The binder covers a mostly helical surface of a response regulator receiver domain-containing protein from Alphaproteobacteria. Two phenylalanines and several small side chains form a hydrophobic patch there, bordered by an arginine, a few polar residues and a methionine-rich loop.

Target sequence: MSANLISIVDDDEVAREAVVGLVRALGFTAAAFRGAAEFLNSDCLLRTDCLIADMQMPGMTGFQLYRHLVAAGQSIPTILVTAYPDEAVRAFALSAGVRCYLAKPLEPDALLGCIRSALVNPTEGRI

Starting binder, a nanobody: DVQLVESGGGLVQPGGSLRLSCAASGFTSSFDMMGWFRQAPGKEREFIGSIDLRSGYTFYAVSEKGRFTISRDNSKNTLYLQMNSLRPEDTAVYYCAALELPTENPPLFYWGQGTLVTVSS

Predicted structure:
């Protein structure tokens, strides 16, 4: 693998493309998905170094996607993004091992910090 | 009608132990996680820990330092918080919470009424 793959899962096309553009501008490889099912059935699943998932999506929320991956033994560093930030939800997500919980609209510096942290410590929170 | 009812709060001496219970009733099958929070007078509500209701995994706030344990009785639909080595700064109203993650709506949170724990010599 010549570069880190960041997978972006968001059903909102405008938000999805904006995040893809930002991730690529930061020097990473990006793959984009319209929902959890598309991501889970993709060739990218086992190659993803960091997952950026939107909370509110049809079929499966971003947090449910994260919990699904953990239960399947596929611990992918995950960043959750949401238009509806809530401190209690943030507490649950971070305690379960989600690396960051970011409010929309995304701030580039915050997203970069989260991606770098996820890539440096891919197994953080195991111990 | 979803309801969460905490019990087991009371007065305890420093160094003591207390077990809180949260009985969940109504349509609870859609819950994704449950957990415990507390709020001391004049402070913001503080996360203690949670349990993933599908996997059974438990998670705790870093500041908790291993004194608190979350468990569940599936047959009684009851969540527990075991608190050991209690200190005066643990004095707070303790809240049970449940999280539901609907796919097309913002997350739903259900709160109990709270149970008071007082740690005092």
């Amino acid at each position: 693998m010549s570069a880190n793959l960041i997978s972006i899962v968001d059903d909102d096309e405008v938000a999805r493309e904006a995040v893809v553009g930002l991730v690529r501008a930061l020097g990473f490889t990006a793959a984009a998905f319209r929902g959890a099912a598309e991501f889970l059935n993709s060739d990218c699943l086992l190659r993803t170094d960091c997952l950026i998932a939107d909370m509110q999506m049809p079929g499966m929320t971003g947090f449910q996607l994260y919990r699904h991956l953990v239960a399947a033994g596929q611990s992918i560093p995950t960043i959750l993004v949401t238009a509806y930030p809530d401190e209690a939800v943030r507490a649950f997500a971070l305690s379960a091992g989600v690396r960051c919980y970011l409010a929309k609209p995304l701030e580039p510096d915050a997203l970069l910090g989260c991606i770098r942290s996820a890539l440096v410590n891919p197994t953080e929170g195991r111990i | 009608d979803v309801q969460l009812v905490e019990s087991g709060g009371g007065l305890v001496q420093p160094g003591g132990s207390l077990r809180l219970s949260c009985a969940a009733s109504g349509f609870t099958s859609s819950f994704d996680m449950m957990g415990w929070f507390r709020q001391a007078p004049g402070k913001e509500r503080e996360f203690i820990g949670s349990i993933d209701l599908r996997s059974g995994y438990t998670f705790y706030a870093v500041s908790e330092k291993g004194r608190f344990t979350i468990s569940r009785d599936n047959s009684k639909n009851t969540l527990y918080l075991q608190m050991n080595s209690l200190r005066p700064e643990d004095t707070a109203v303790y809240y049970c919470a449940a999280l539901e993650l609907p796919t097309e709506n913002p997350p739903l949170f259900y709160w109990g009424q709270g149970t008071l724990v007082t740690v005092s010599s």

Every structure and outcome here comes from computation, and none from measurement. Numbering is sequential along each chain, with no antibody scheme, and residues belong to the binder unless marked as the target's. Each step modifies the running best and is compared with it.

## Step 1: T103R

In CDR3, T103 lies against target P58, G59 and M60 and shares a backbone hydrogen bond with target M57. What does T103R do?

It is predicted to weaken binding and is dropped. The variant cannot be placed reliably, but a long, charged side chain may fit poorly against this loop.

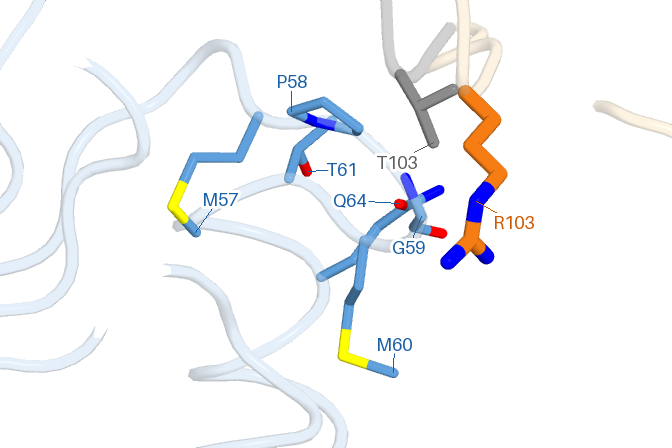
T103R laid onto the earlier pose, with the old side chain gray, the new one orange, and target residues, including M57 to T61, blue. These views use one predicted model apiece and draw its polar contacts as dashes; the text goes by what most predictions agree on, which may be fewer bonds.

## Step 2: G35I

G35, in CDR1, only grazes target F92. How does G35I fare?

The replacement is computed to be highly unfavorable, so glycine stays. No dependable binding geometry emerges, perhaps because a branched side chain takes space that target F92 needs.

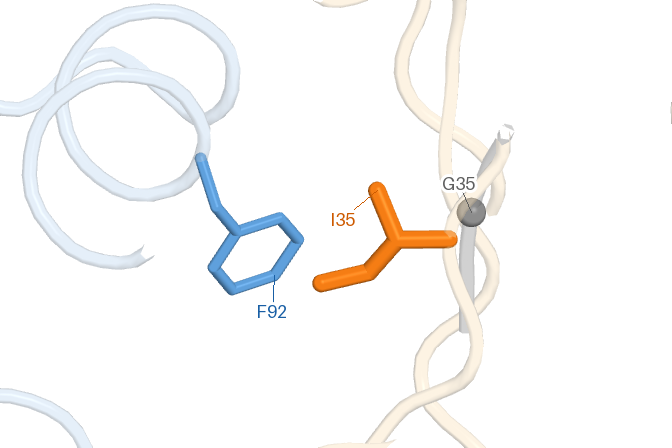
G35I beside target F92.

## Step 3: L101I+T103Y

L101, in CDR3, rests on target F63 and Q64, while T103 holds the target loop. What follows from L101I+T103Y?

This variant is expected to be a weaker binder and is set aside. I101 moves to target M55, and Y103 meets target M57 and P58 without the backbone hydrogen bond. D32, L99 and F109 also lose contacts, suggesting that the new shapes disturb the wider fit.

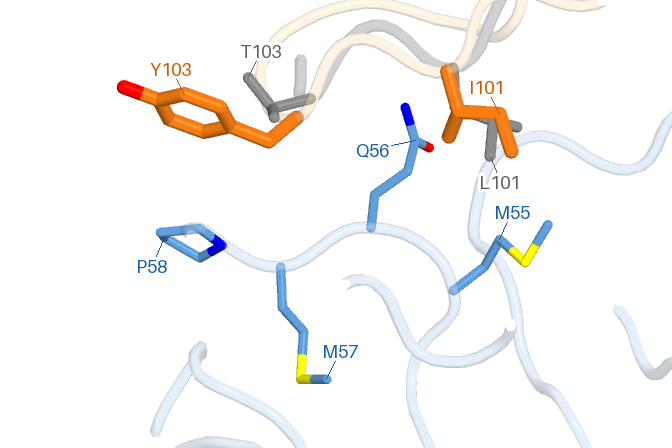
L101I+T103Y near target M55 to P58, with the old binder laid onto the new pose.

## Step 4: D32E+S50M

D32, in CDR1, forms a salt bridge with target R67 and hydrogen-bonds to target Q64 and R67. S50, in CDR2, touches target F92 and hydrogen-bonds to target S95. What about D32E+S50M?

The pair is predicted to be severely damaging and is discarded. Its placement is uncertain, though methionine lacks serine's hydroxyl, and either longer side chain could crowd its site.

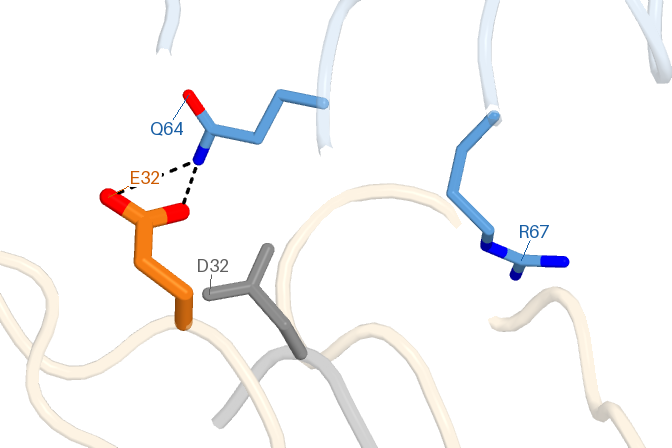
D32E with target Q64 and R67.

## Step 5: F31I+T103S

F31, in CDR1, has no lasting target contact, and T103 still sits along the target loop. How does F31I+T103S compare?

It is predicted to strengthen binding and becomes the running best. I31 also lacks a steady partner, and S103 retains only the packing against target P58. These contacts do not explain the gain, and neither replacement can be credited alone.

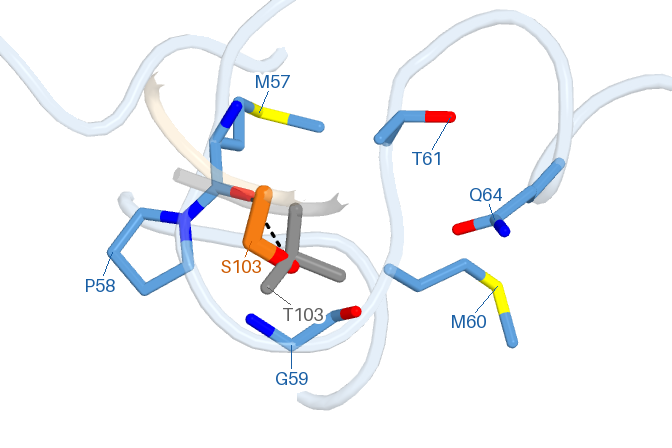
T103S beside target M57 to T61 and Q64.

## Step 6: M33F

M33, in CDR1, nestles among target F63, R67 and F92. What happens with M33F?

The result is expected to be a weaker binder and is not kept. F33 meets target F63 and R67 but loses target F92, while D32 loosens its hold on target R67 and Y57 leaves target V70. In this setting, the rigid ring probably fits less easily than flexible methionine.

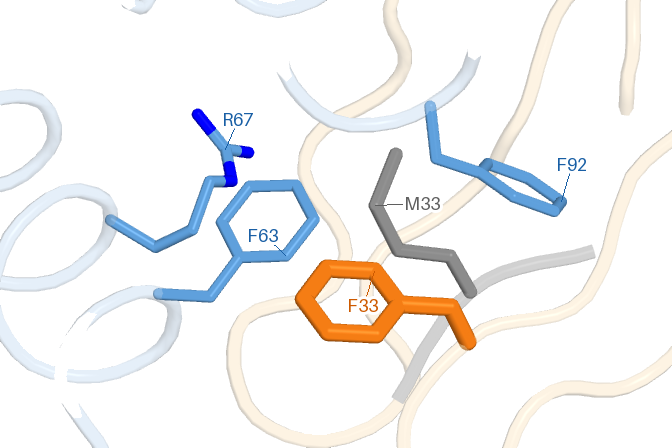
M33F among target F63, R67 and F92.

## Step 7: E104I+P106F

In CDR3, E104 brushes target Q56 and P58, and P106 leans on target Y84. What does E104I+P106F bring?

The pair is computed to be unfavorable and is left behind. I104 skims target M57, and F106 contacts target Q56 and Y84. However, D32 loses hydrogen bonds and Y57 loses target V70, which may outweigh the added packing.

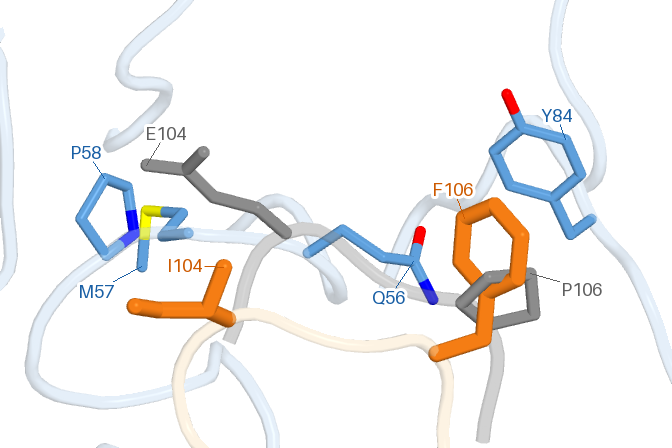
E104I+P106F near target Q56, M57, P58 and Y84.

## Step 8: M34L+Y57I+P102D

Y57, in CDR2, lies against target V70, while M34 and P102 lightly touch target F92 and T61, respectively. How does M34L+Y57I+P102D turn out?

It is predicted to weaken binding, so the running best stands. L34 and D102 make only faint contacts, I57 scarcely reaches target V70, and framework W111 loses target A88. Reduced packing is a plausible cause.

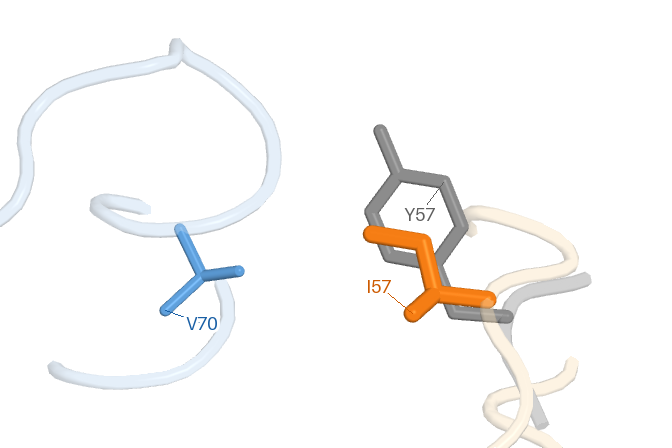
Y57I beside target V70.

## Step 9: R54S+S103K+N105Y

R54, in CDR2, skirts target Q64, R67 and H68. S103 rests on target P58, and N105 grazes target Q56. What comes of R54S+S103K+N105Y?

The combination is computed to be strongly unfavorable and is dropped. No trustworthy pose is available. Lysine at 103 recalls the arginine of step 1, but the other replacements may contribute too.

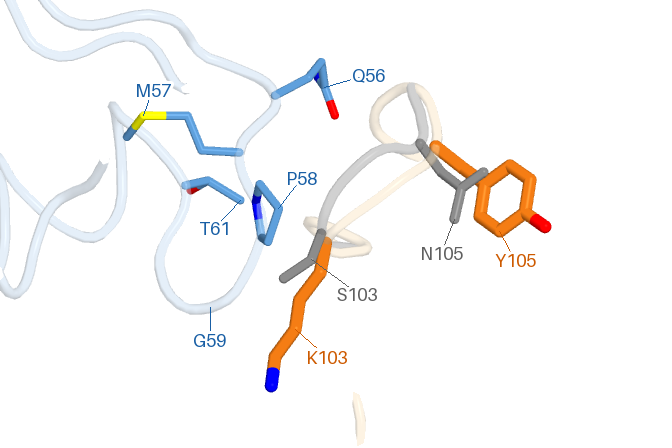
S103K+N105Y near target Q56 to G59 and T61.

## Step 10: P107V

P107, in CDR3, sits against target V89. What is the effect of P107V?

It is predicted to be advantageous and is carried forward. The binder shifts: V107 meets target M55, M33 reaches target A96, and the P102 backbone hydrogen-bonds to target Q64. D32 gives up hydrogen bonds and packing. Removing proline's constraint may let CDR3 settle differently.

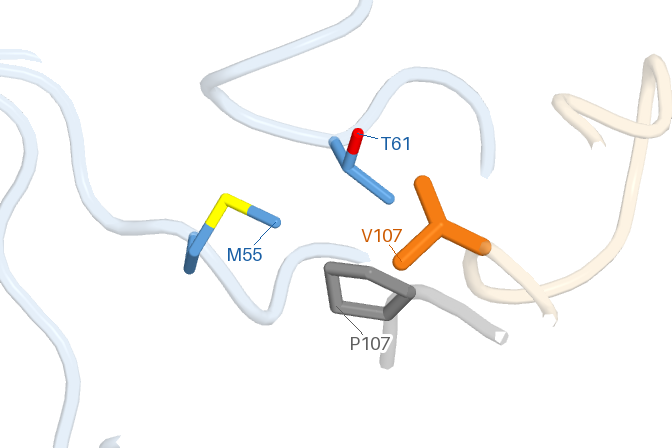
P107V near target M55 and T61, with the old binder laid onto the new pose.

## Step 11: D52E+P106G

D52, in CDR2, forms a salt bridge with target R67, and P106 now just reaches target T61. How does D52E+P106G fare?

Predicted to be damaging, the pair is not adopted. E52 pairs with target R126 instead, while G106 stays marginal. Either the redirected bridge or a floppier CDR3 could be responsible.

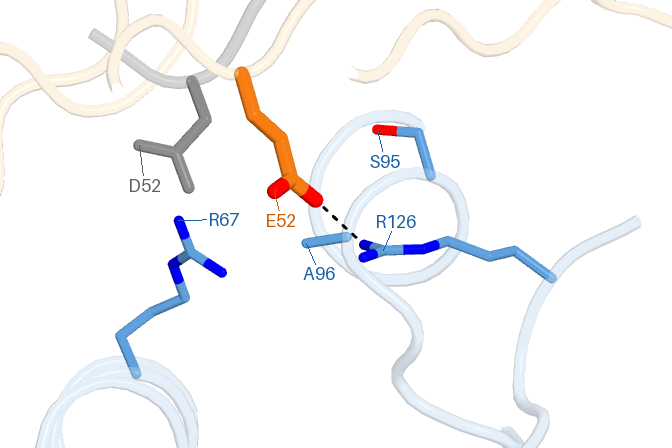
D52E with target R67, S95, A96 and R126.

## Step 12: M33F+P102D+F109L

M33 now contacts target F92 and A96, the P102 backbone bonds to target Q64, and F109, in CDR3, covers target A88, V89 and F92. What does M33F+P102D+F109L do?

This variant is expected to be a stronger binder and becomes the running best. F33 spans target F63, R67, F92 and A96, L109 keeps target A88 and F92, and D102 loses the hydrogen bond. Target F92 gains S50 and A97 as neighbors while losing F47, and S103 meets target G59.

Unlike in step 6, the shifted pose or the smaller residue at 109 may make room for the ring, though no replacement is isolated here.

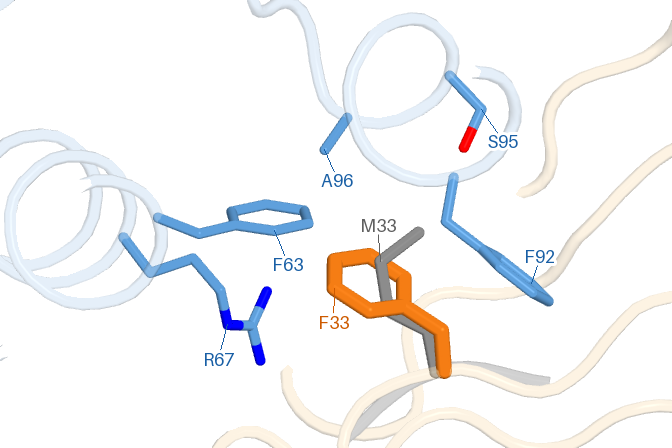
M33F among target F63, R67, F92, S95 and A96.

## Step 13: M34E+D52E

M34, in CDR1, brushes target F92, and D52 pairs with target R67. What follows from M34E+D52E?

The pair is computed to be unfavorable and is set aside. Both contacts persist, so they offer no explanation. Position 34 usually faces a nanobody's core, where a charge could be costly.

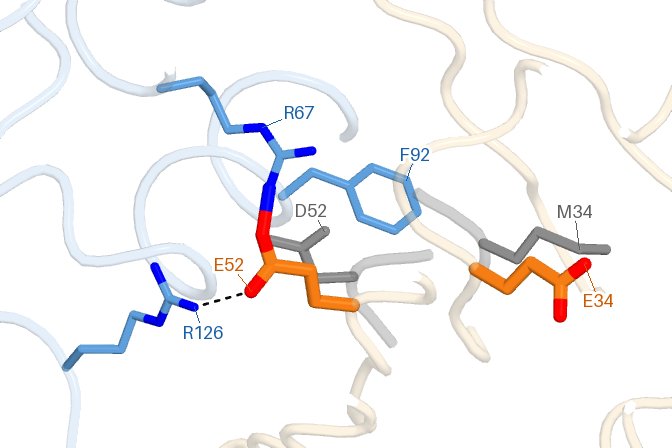
M34E+D52E with target R67, F92 and R126.

## Step 14: D52E

With D52 still bridging to target R67, what does D52E do alone?

It is predicted to weaken binding, and aspartate stays. E52 bridges to both target R67 and R126, so an added salt bridge need not mean a gain. The shorter, less flexible aspartate may position its charge better.

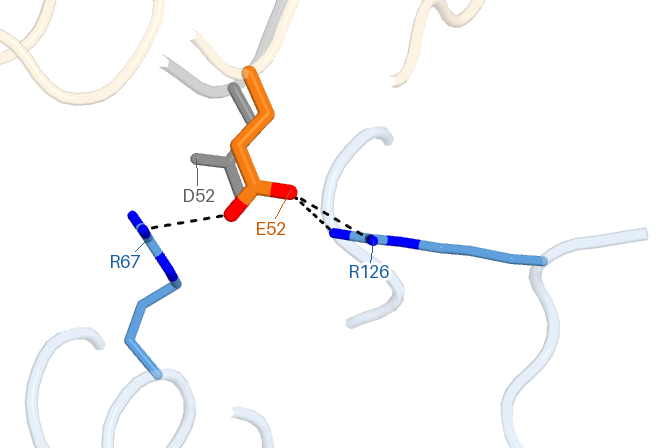
D52E with target R67 and R126.

## Step 15: S50L+L101Q

S50 touches target F92 and hydrogen-bonds to target S95. L101 lies on target F63 and Q64, with a backbone hydrogen bond to the latter. How does S50L+L101Q compare?

It is expected to be a much weaker binder and is discarded. The complex cannot be modelled with confidence. Leucine may crowd position 50, as methionine might in step 4, while glutamine puts a polar group at a hydrophobic contact.

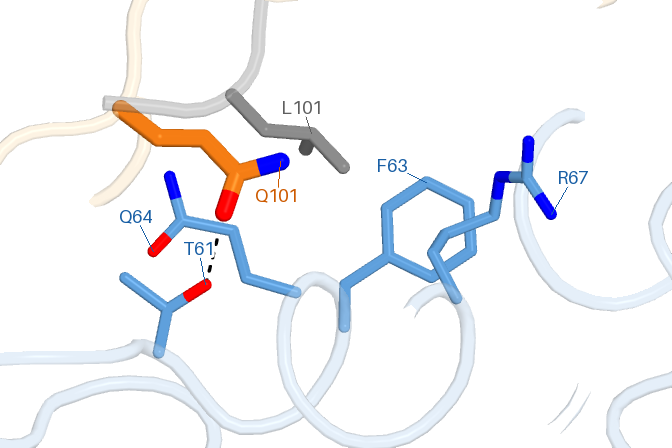
L101Q near target T61, F63, Q64 and R67.

## Step 16: D52E+N105L

D52 pairs with target R67, while N105, in CDR3, now has no regular partner. What about D52E+N105L?

This pair is predicted to be damaging and is not kept. E52 retains the bridge, L105 skims target T61, and S103 loses its packing against target G59. Given step 14, glutamate is the likelier cause.

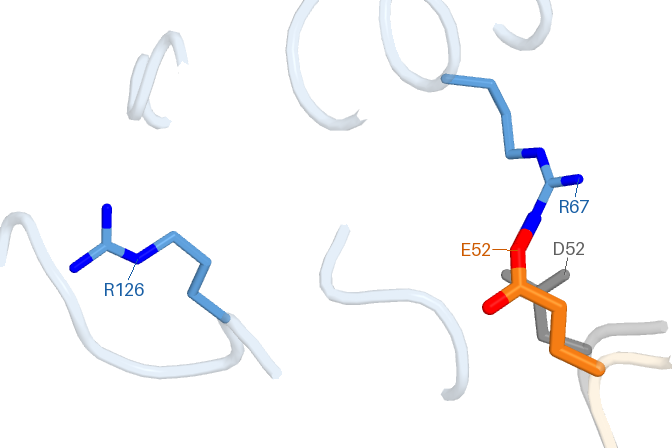
D52E near target R67 and R126.

## Step 17: D32Q+N105E

D32 forms a salt bridge with target R67, and N105 remains unpartnered. What happens with D32Q+N105E?

The pair is predicted to be tolerated, with no clear change, so the running best stays. Q32 hydrogen-bonds to target R67, which may compensate for the lost bridge, and E105 grazes target T61. V107 regains target M55, while S103 loses its packing against target G59.

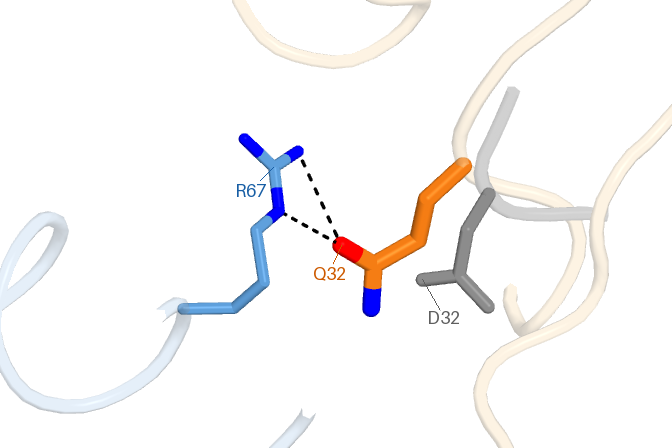
D32Q beside target R67.

## What this target wants

The overall best is the design from step 12, carrying F31I+M33F+P102D+T103S+P107V+F109L. It is expected to be a much stronger binder than the start, and its interface is modelled with confidence.

Final sequence: DVQLVESGGGLVQPGGSLRLSCAASGFTSSIDFMGWFRQAPGKEREFIGSIDLRSGYTFYAVSEKGRFTISRDNSKNTLYLQMNSLRPEDTAVYYCAALELDSENPVLLYWGQGTLVTVSS

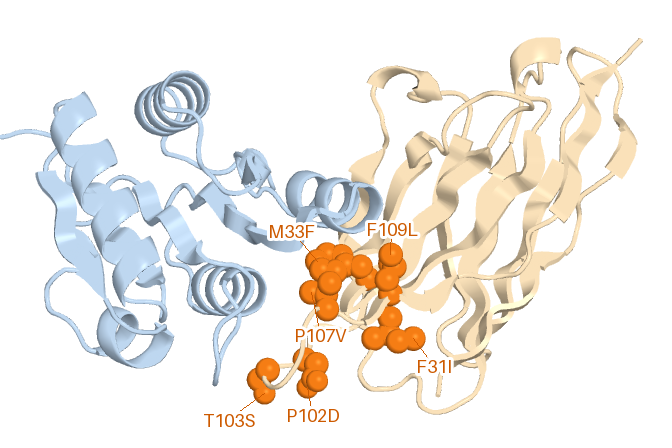
The final complex, with the target pale blue, the binder pale orange, and side chains that differ from the start as orange spheres.

The predictions favor hydrophobic cover over target F63 and F92, supplied by F33, A97, L99, L101 and L109. Framework F37, F47 and W111 extend it across target A88 and A91, and V107 rests on target V89 in this design. Fit depends on context, since phenylalanine at 33 is favored only alongside other replacements.

Around that patch, they favor short polar side chains: S50 hydrogen-bonding to target S95, S103 to the backbone of target G59, and D52 pairing with target R67. D32 also pairs with that arginine, although a neutral hydrogen-bonding partner appears acceptable there.

The predictions argue against isoleucine at 35, glutamate at 52 and arginine at 103, each tested alone. Less directly, the combined replacements caution against larger side chains at 50, other bulky residues at 103, and exchanging L101 for isoleucine or glutamine.